# Editing a nanobody against Vibrio SpaK

The starting design was a 112-residue nanobody that sat against Vibrio surface presentation of antigens protein SpaK mainly through its second binding loop, CDR2. All structures and binding outcomes here were computed, and none was measured.

Target sequence, possibly one domain of the protein: MYRDPLSFSQNTTQDLAQSVRHALMQLGCSEELLLGFDSYSTIKMEFDDCEDVHISLENDRLWLWSRFNTKVSDLNHFSLSILKLLSKPMLNVETSQPVIGECEDGFEIKALVNPNCVDNVSEFSSVVEDFHSVIKSVLNEAA

Starting binder: EVQLVESGGGLVQAGGSLRLSCVASGITLSLGVLAWYRQPPGNERDWVATIYREIKFLADSVKGRFTVSRDNAKNTLYLQMNSLEPEDTATYYCWDKPRDIWGQGTLVTVSS

Folding the sequences together gives this model.
Amino acid sequence: MYRDPLSFSQNTTQDLAQSVRHALMQLGCSEELLLGFDSYSTIKMEFDDCEDVHISLENDRLWLWSRFNTKVSDLNHFSLSILKLLSKPMLNVETSQPVIGECEDGFEIKALVNPNCVDNVSEFSSVVEDFHSVIKSVLNEAA
Amino acid sequence: EVQLVESGGGLVQAGGSLRLSCVASGITLSLGVLAWYRQPPGNERDWVATIYREIKFLADSVKGRFTVSRDNAKNTLYLQMNSLEPEDTATYYCWDKPRDIWGQGTLVTVSS
């Protein structure tokens, strides 16, 4: 059966946004925060013991990310520790590892989530928890 | 008999702080979604905060001022409210979503 590539792309993007919206509701995100939720939306998840974790849709890409106010140049003393943390594979991350990047006021850690895990709340919560664990470890090393 | 009991409400001046508690009796607080809602006088019940394991969501109106937490040893859900405003005046309810049970509420009044 022949599939229209444009139709498939549009349906996949809308399906992902709906799946992510539903998964966030299963984690307890209120409909209030999901008003106007679409393929370019960001939701903040708060934790007691580390920087906030953000989940963002960028069309057909699903990202987890956190930002730190520490300059990358100031990580010199912890670079090996940070490298070891970021080199470990994460389940349900498309590149297997999170990445570090420079931003305006410091650095960020990002993970490109495999969108297939979104349909299972247990797998989705696990990738969020695994990312949280990485952020907590980065914070402890940078302290 | 399973019930949720809120406490810690009262009268407080604007800018003040309160900590609300929600104690479960007859059962352990669910490992699923737990939430705080509030009902301002004469209005519908509004969502305030949610906790699922360590993941927390806060309503925009309370972000930066309120924090939700749980203490499994005490079988208690907490809402820490700082920098209170008169608009925070409401009856506050806790909700155990998997069991669909609510507490009876605790009144918070914030005076200017």

Numbering is sequential along each chain and follows no antibody scheme. Binder F57 lay among target L27, G28, C29, L33, I43 and M45, while binder I55 met target M45, F47 and V128. Binder K56 formed a backbone hydrogen bond with the target strand at E46, and binder T50 bonded to the backbone of target G28. From the binder's framework, W47 rested on target S30, E32 and L33.

Each variant was made from, and compared with, the best binder so far, called the working design.

## 1. R53I and E54M

Binder R53 formed a salt bridge with target E129, while E54 touched target F47, hydrogen-bonded to H132 and lay near the like-charged D49. The variant's predicted binding was far weaker than that of the starting design. No reliable pose emerged, possibly because two polar interactions had been sacrificed.

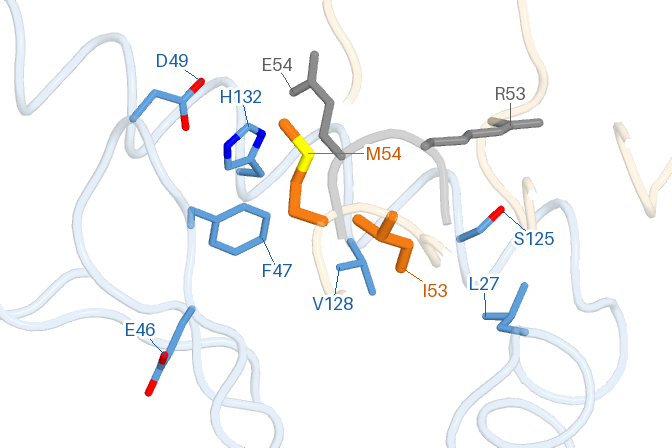
R53I and E54M near target F47, D49 and H132, with old side chains gray, new ones orange and target residues blue. Only one of the repeated predictions is pictured each time, with dashes for its possible hydrogen bonds; the text counts only contacts that most of the models share.

## 2. E54V and L58M

Binder E54 sat by target F47, D49 and H132, and binder L58 rested on target E46. After these edits, the binder was predicted to bind tighter, and it became the working design. V54 packed against target F47 and E129, M58 still met target E46, and binder Y52 reached target S125. Valine may have helped by removing a negative charge from acidic surroundings, though its effect was not isolated.

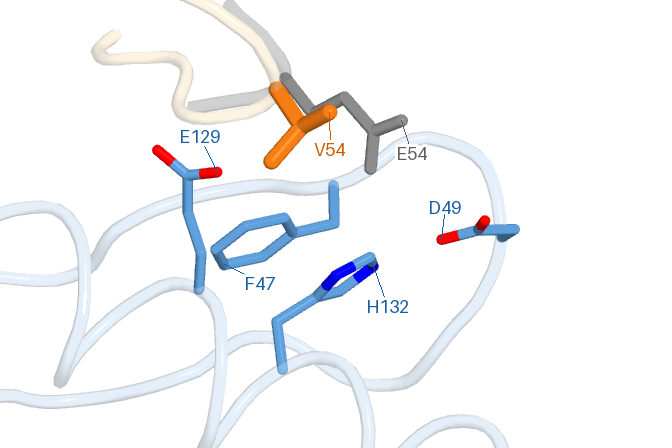
E54V among target F47, D49, E129 and H132.

## 3. Y52Q and R53L

Binder Y52 touched target L27 and S125, and R53 paired with target E129. The variant's computed affinity sank far below the working design's. It could not be placed with confidence; losing an aromatic contact and a salt bridge together may have been responsible.

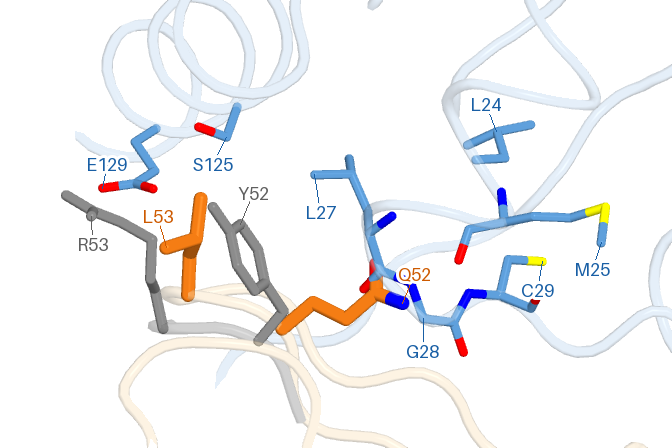
Y52Q and R53L, overlaid on the earlier pose, near target L27, S125 and E129.

## 4. L31N, K56R and M58T

Binder L31, in CDR1, had no steady contact. K56 bonded to the backbone of target E46 and paired with D48, while M58 touched target E46. What these edits did was boost predicted binding, and all three were carried forward.

N31 remained uninvolved, R56 traded the lysine's contacts for packing against target F47, and T58 only grazed target L33 and E46. Binder I55 exchanged target F47 for L27 and S125, V54 reached target H132, and binder K63 shed a like-charge encounter with target K44. The benefit may have come from this wider resettling.

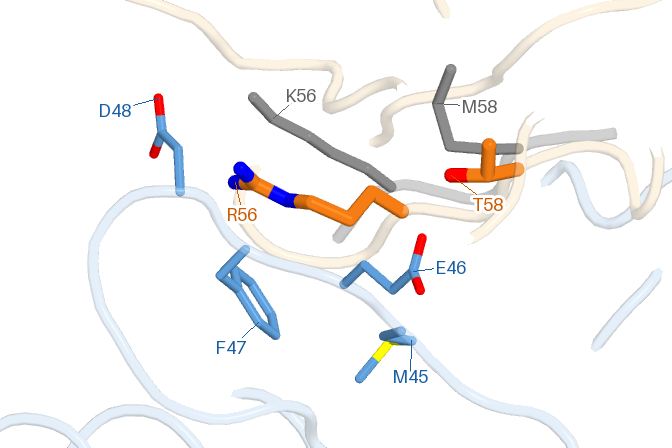
K56R and M58T beside target E46, F47 and D48.

## 5. R53L, V54P and F57A

Binder R53 skimmed target E129, V54 touched target F47, E129 and H132, and F57 filled the hydrophobic patch around target L27, L33 and M45. The edits greatly weakened modelled binding. No dependable pose was found. Alanine probably left the patch unfilled, and proline may have distorted the loop.

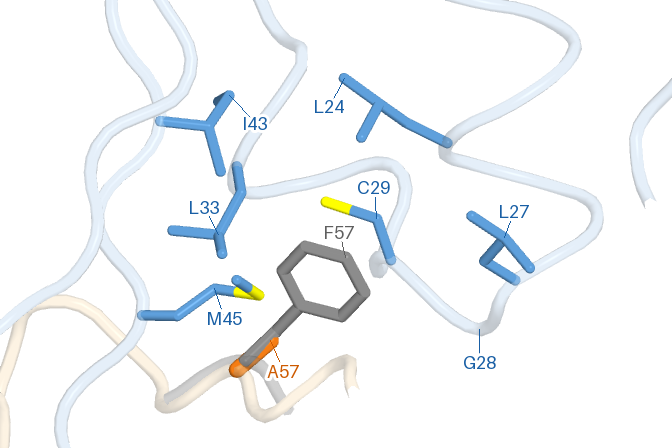
F57A, overlaid on the earlier pose, among target L27, L33, I43 and M45.

## 6. Y52I, R56Y and T58M

Binder Y52 rested on target L27, R56 on target F47, and T58 lightly on target L33 and E46. This variant's computed binding was much weaker than the working design's. Its placement was uncertain, so no contacts could explain the loss.

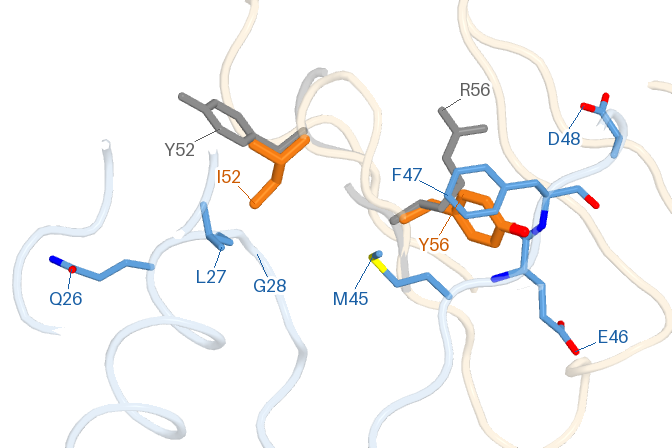
Y52I and R56Y, overlaid on the earlier pose, near target L27, E46 and F47.

## 7. T50H, R56G and F57Q

Binder T50 bonded to the backbone of target G28, R56 touched target F47, and F57 occupied the hydrophobic patch. After the edits, the binder was expected to bind far more loosely. It had no well-defined pose. Polar glutamine was plausibly a poor substitute for a ring surrounded by nonpolar side chains, though the other edits may have contributed.

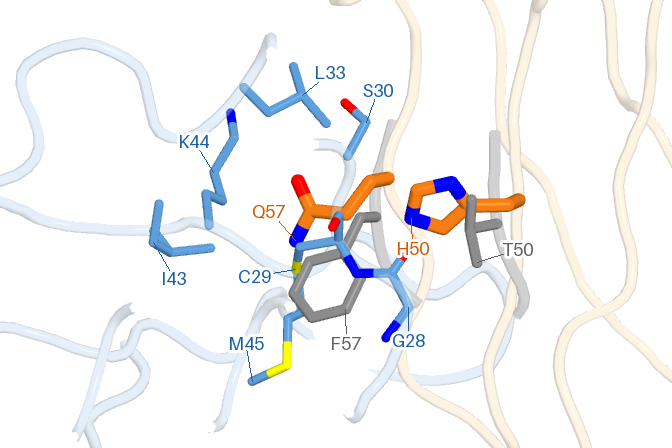
T50H and F57Q near target G28, L33, I43 and M45.

## 8. R56Y and T58N

Binder R56 lay against target F47, and T58 brushed target L33 and E46. Predicted affinity fell far below that of the working design. Y56 packed against target E46 and F47, and N58 hydrogen-bonded to that glutamate. However, binder V54 and T67 both lost target F47, and binder K63 lost target K44. These losses may have outweighed the local gains.

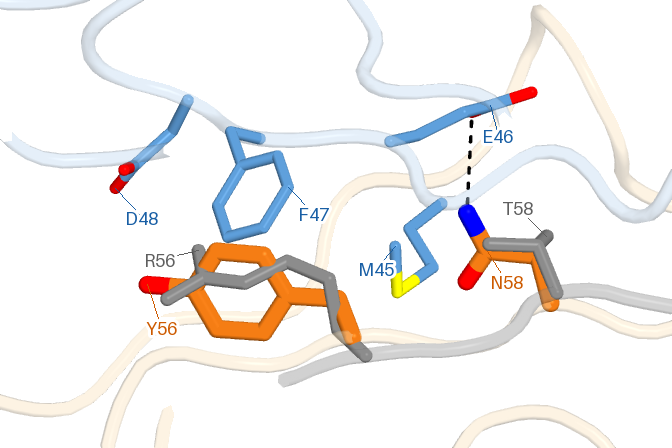
R56Y and T58N beside target M45, E46 and F47.

## 9. I55N and T58R

Binder I55 nestled among target L27, M45, S125 and V128, while T58 grazed target L33 and E46. The effect of the edits was to reduce predicted binding sharply. No trustworthy pose resulted. Asparagine probably suited the largely nonpolar site poorly, since burying an amide without hydrogen-bond partners is costly.

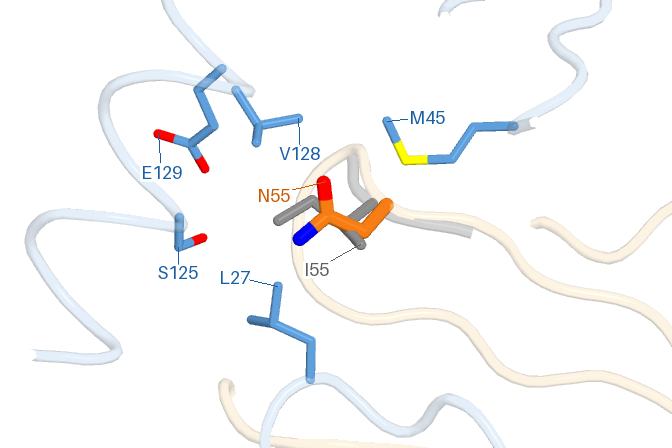
I55N among target L27, M45, S125 and V128.

## 10. V33I, V54L and R56G

Binder V33, in CDR1, touched target G28; V54 met target F47, E129 and H132; and R56 also met target F47. The edits severely weakened computed binding and left the pose unresolved. The larger side chains may have crowded the interface, while glycine removed packing surface and could have loosened the loop.

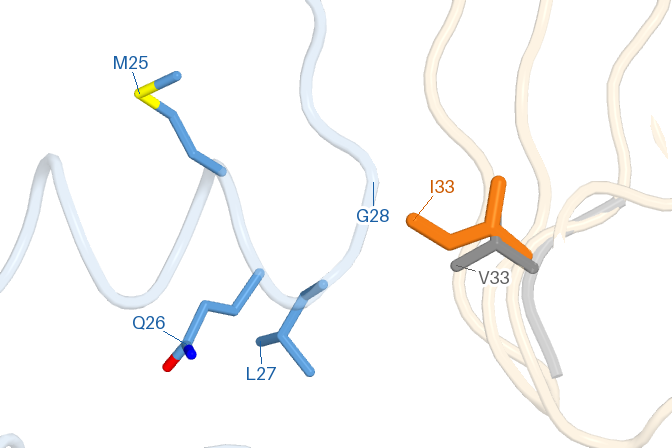
V33I, overlaid on the earlier pose, near target Q26, L27 and G28.

## 11. Y52L, R53K and F57S

Binder Y52 touched target L27, R53 just reached target E129, and F57 sat in the hydrophobic patch. Modelled binding was far weaker for this variant than for the working design. No convincing pose appeared. Small, polar serine at position 57 was a likely cause, although it was not tested alone.

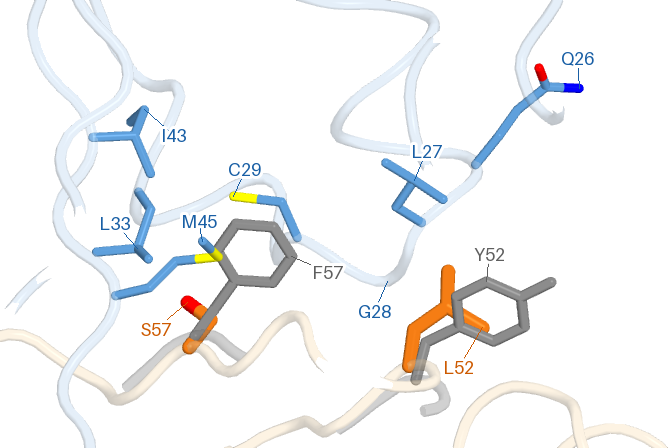
Y52L and F57S, overlaid on the earlier pose, near target L27, L33 and M45.

## 12. Y52F, R53P and I55D

Binder Y52 and I55 shared target L27, the isoleucine also meeting target M45, S125 and V128, while R53 skimmed target E129. After these edits, the binder was predicted to hold much more loosely. Its position could not be settled. Aspartate may have put a charge against nonpolar surface, and proline may have strained the backbone.

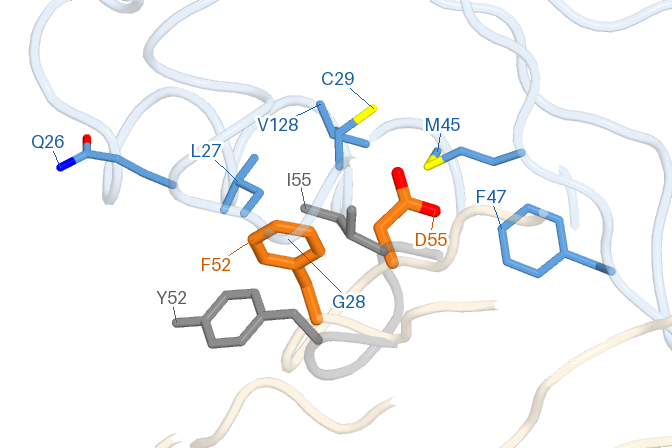
Y52F and I55D, overlaid on the earlier pose, near target L27, M45 and V128.

## 13. R56T and T58I

Binder R56 leaned on target F47, and T58 made glancing contact with target L33 and E46. The variant's expected affinity dropped far below the working design's. T56 hydrogen-bonded to the backbone of target E46, and I58 remained marginal. Binder positions 54, 56 and 67 all lost target F47, and I55 lost target L27, suggesting that the new bond could not repay the lost packing.

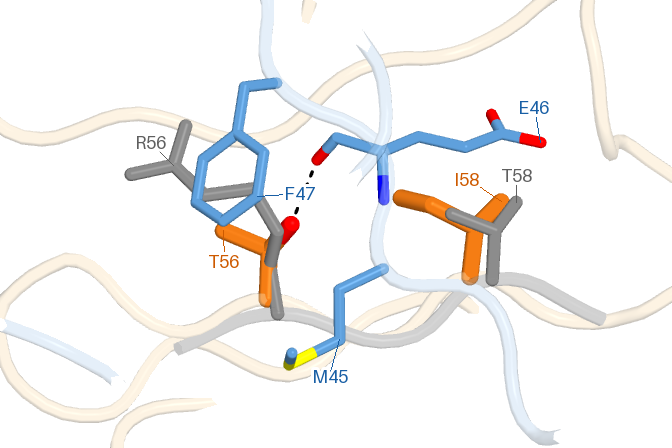
R56T and T58I beside target M45, E46 and F47.

## 14. L29I, R56Q and T58A

Binder L29, in CDR1, had no lasting contact, R56 touched target F47, and T58 brushed target L33 and E46. What the edits did was cut computed binding steeply. I29 stayed uninvolved, Q56 kept target F47, A58 grazed only target L33, and binder K63 lost target K44. These modest changes did not explain so large a decline.

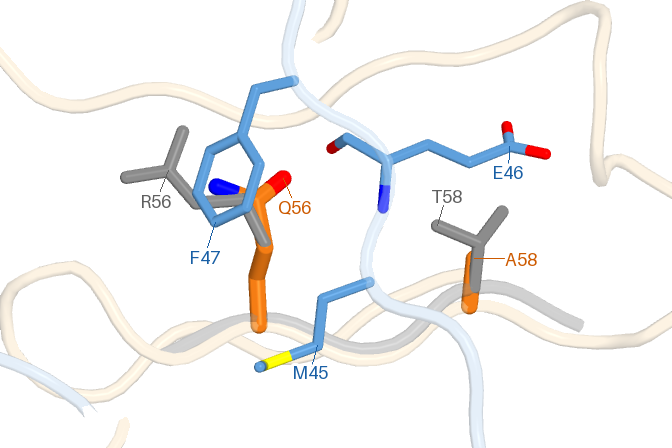
R56Q and T58A beside target M45, E46 and F47.

## 15. V54S, T58M and A59H

Binder V54 packed against target F47, E129 and H132, T58 skimmed target L33 and E46, and A59 just reached target E32. The edits weakened predicted binding by a wide margin.

S54 kept only target F47, M58 met target E46, and H59 had no steady partner. Among other shifts, binder R56 exchanged target F47 for a backbone bond with E46, and F57 lost target L24. Reduced packing at binder positions 54, 56 and 57 may have outweighed the gains.

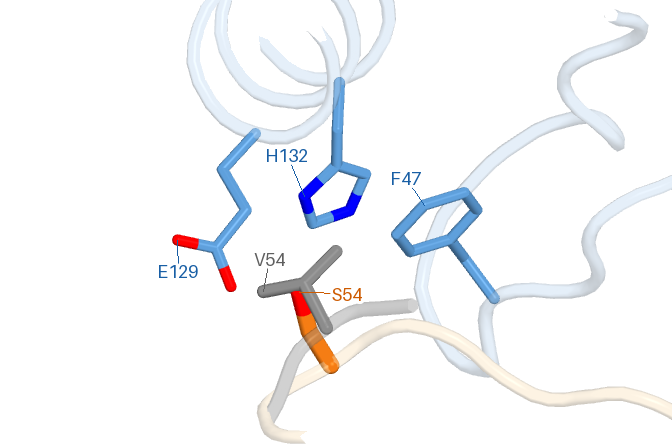
V54S beside target F47, E129 and H132.

## 16. Y52L, R56P and F57R

Binder Y52 touched target L27, R56 touched target F47, and F57 filled the hydrophobic patch. The variant's predicted binding was far poorer than that of the working design. No reliable placement was obtained. Arginine probably brought an unwelcome charge to the patch, and proline, lacking a backbone NH, may have fitted badly beside the target strand.

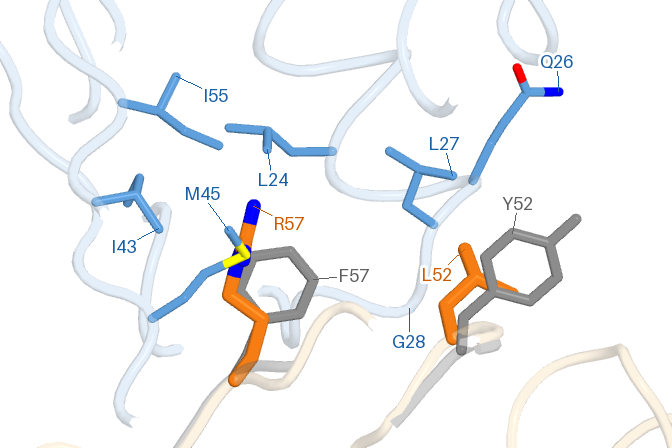
Y52L and F57R, overlaid on the earlier pose, near target L24, L27, I43 and M45.

## 17. T50N, Y52K and R56Y

Binder T50 touched target G28 and bonded to its backbone, Y52 rested on target L27, and R56 on target F47. After these edits, the binder was expected to bind tighter, and it became the working design.

N50 preserved the bond to target G28, and K52 kept target L27 while bonding to the backbone of Q26. Y56 packed against target E46 and F47 and restored the backbone pairing with E46, to which binder T58 now also hydrogen-bonded. Binder I55 regained target F47 but lost S125 and V128, and V33 left target G28. The added hydrogen bonds may explain the gain. R56Y had also appeared in the much weaker variants 6 and 8, so its value probably depended on its neighbours, perhaps the retained T58.

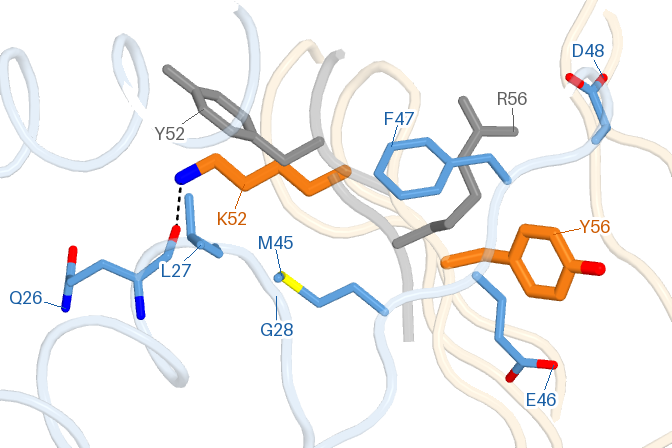
Y52K and R56Y near target Q26, L27, E46 and F47.

## 18. I55L and Y56H

Binder I55 touched target L27, M45 and F47, while Y56 packed against target E46 and F47 and bonded to the strand backbone. Modelled affinity sank far below the working design's. No pose could be trusted. Leucine's different branching or histidine's smaller, more polar ring may have spoiled a close fit.

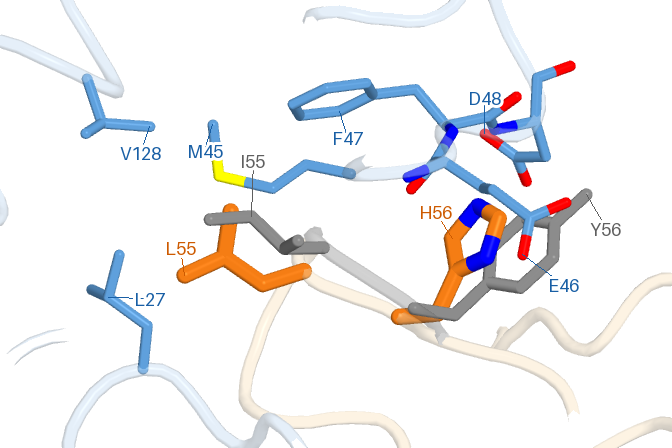
I55L and Y56H, overlaid on the earlier pose, near target L27, M45, E46 and F47.

## The final design and what the target favored

Variant 17 was the best overall, with predicted binding far stronger than at the start. It carried L31N, T50N, Y52K, E54V, K56Y and L58T.

Final binder: EVQLVESGGGLVQAGGSLRLSCVASGITLSNGVLAWYRQPPGNERDWVANIKRVIYFTADSVKGRFTVSRDNAKNTLYLQMNSLEPEDTATYYCWDKPRDIWGQGTLVTVSS

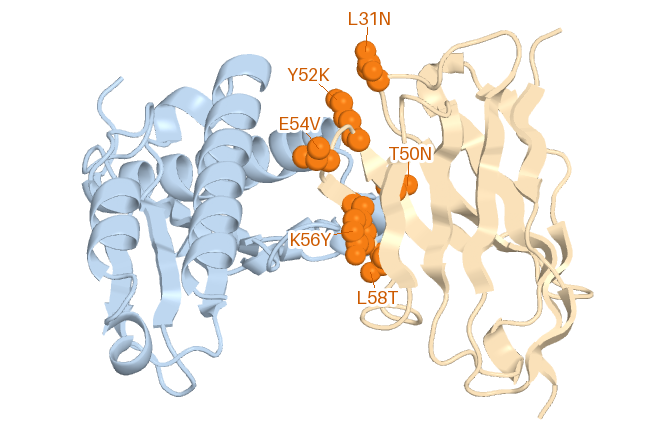
The final complex, with the target pale blue, the binder pale orange and side chains that differ from the start as orange spheres.

The predictions favored a hydrophobic centre in CDR2: phenylalanine at binder position 57 against target L33, I43 and M45, isoleucine at 55 against target L27, M45 and F47, and valine at 54 beside target F47. Along the target strand, they favored binder Y56 together with T58, combining a broad packing surface with hydrogen bonds to target E46.

Around this centre, the preferred design used hydrogen-bond donors at binder positions 50 and 52 to reach the target backbone at G28 and Q26. Positively charged binder R53 and K63 paired with target E129 and E46, respectively, and the framework's W47 kept its place against target S30, E32 and L33.

The predictions disfavored variants that put small, polar or charged residues at binder position 57, introduced proline or glycine into CDR2, or replaced R53, I55 or T58. Because edits always came in groups, these preferences remained inferences about individual positions. Overall, the predictions favored adding hydrogen bonds while preserving the packing against target L27, M45 and F47.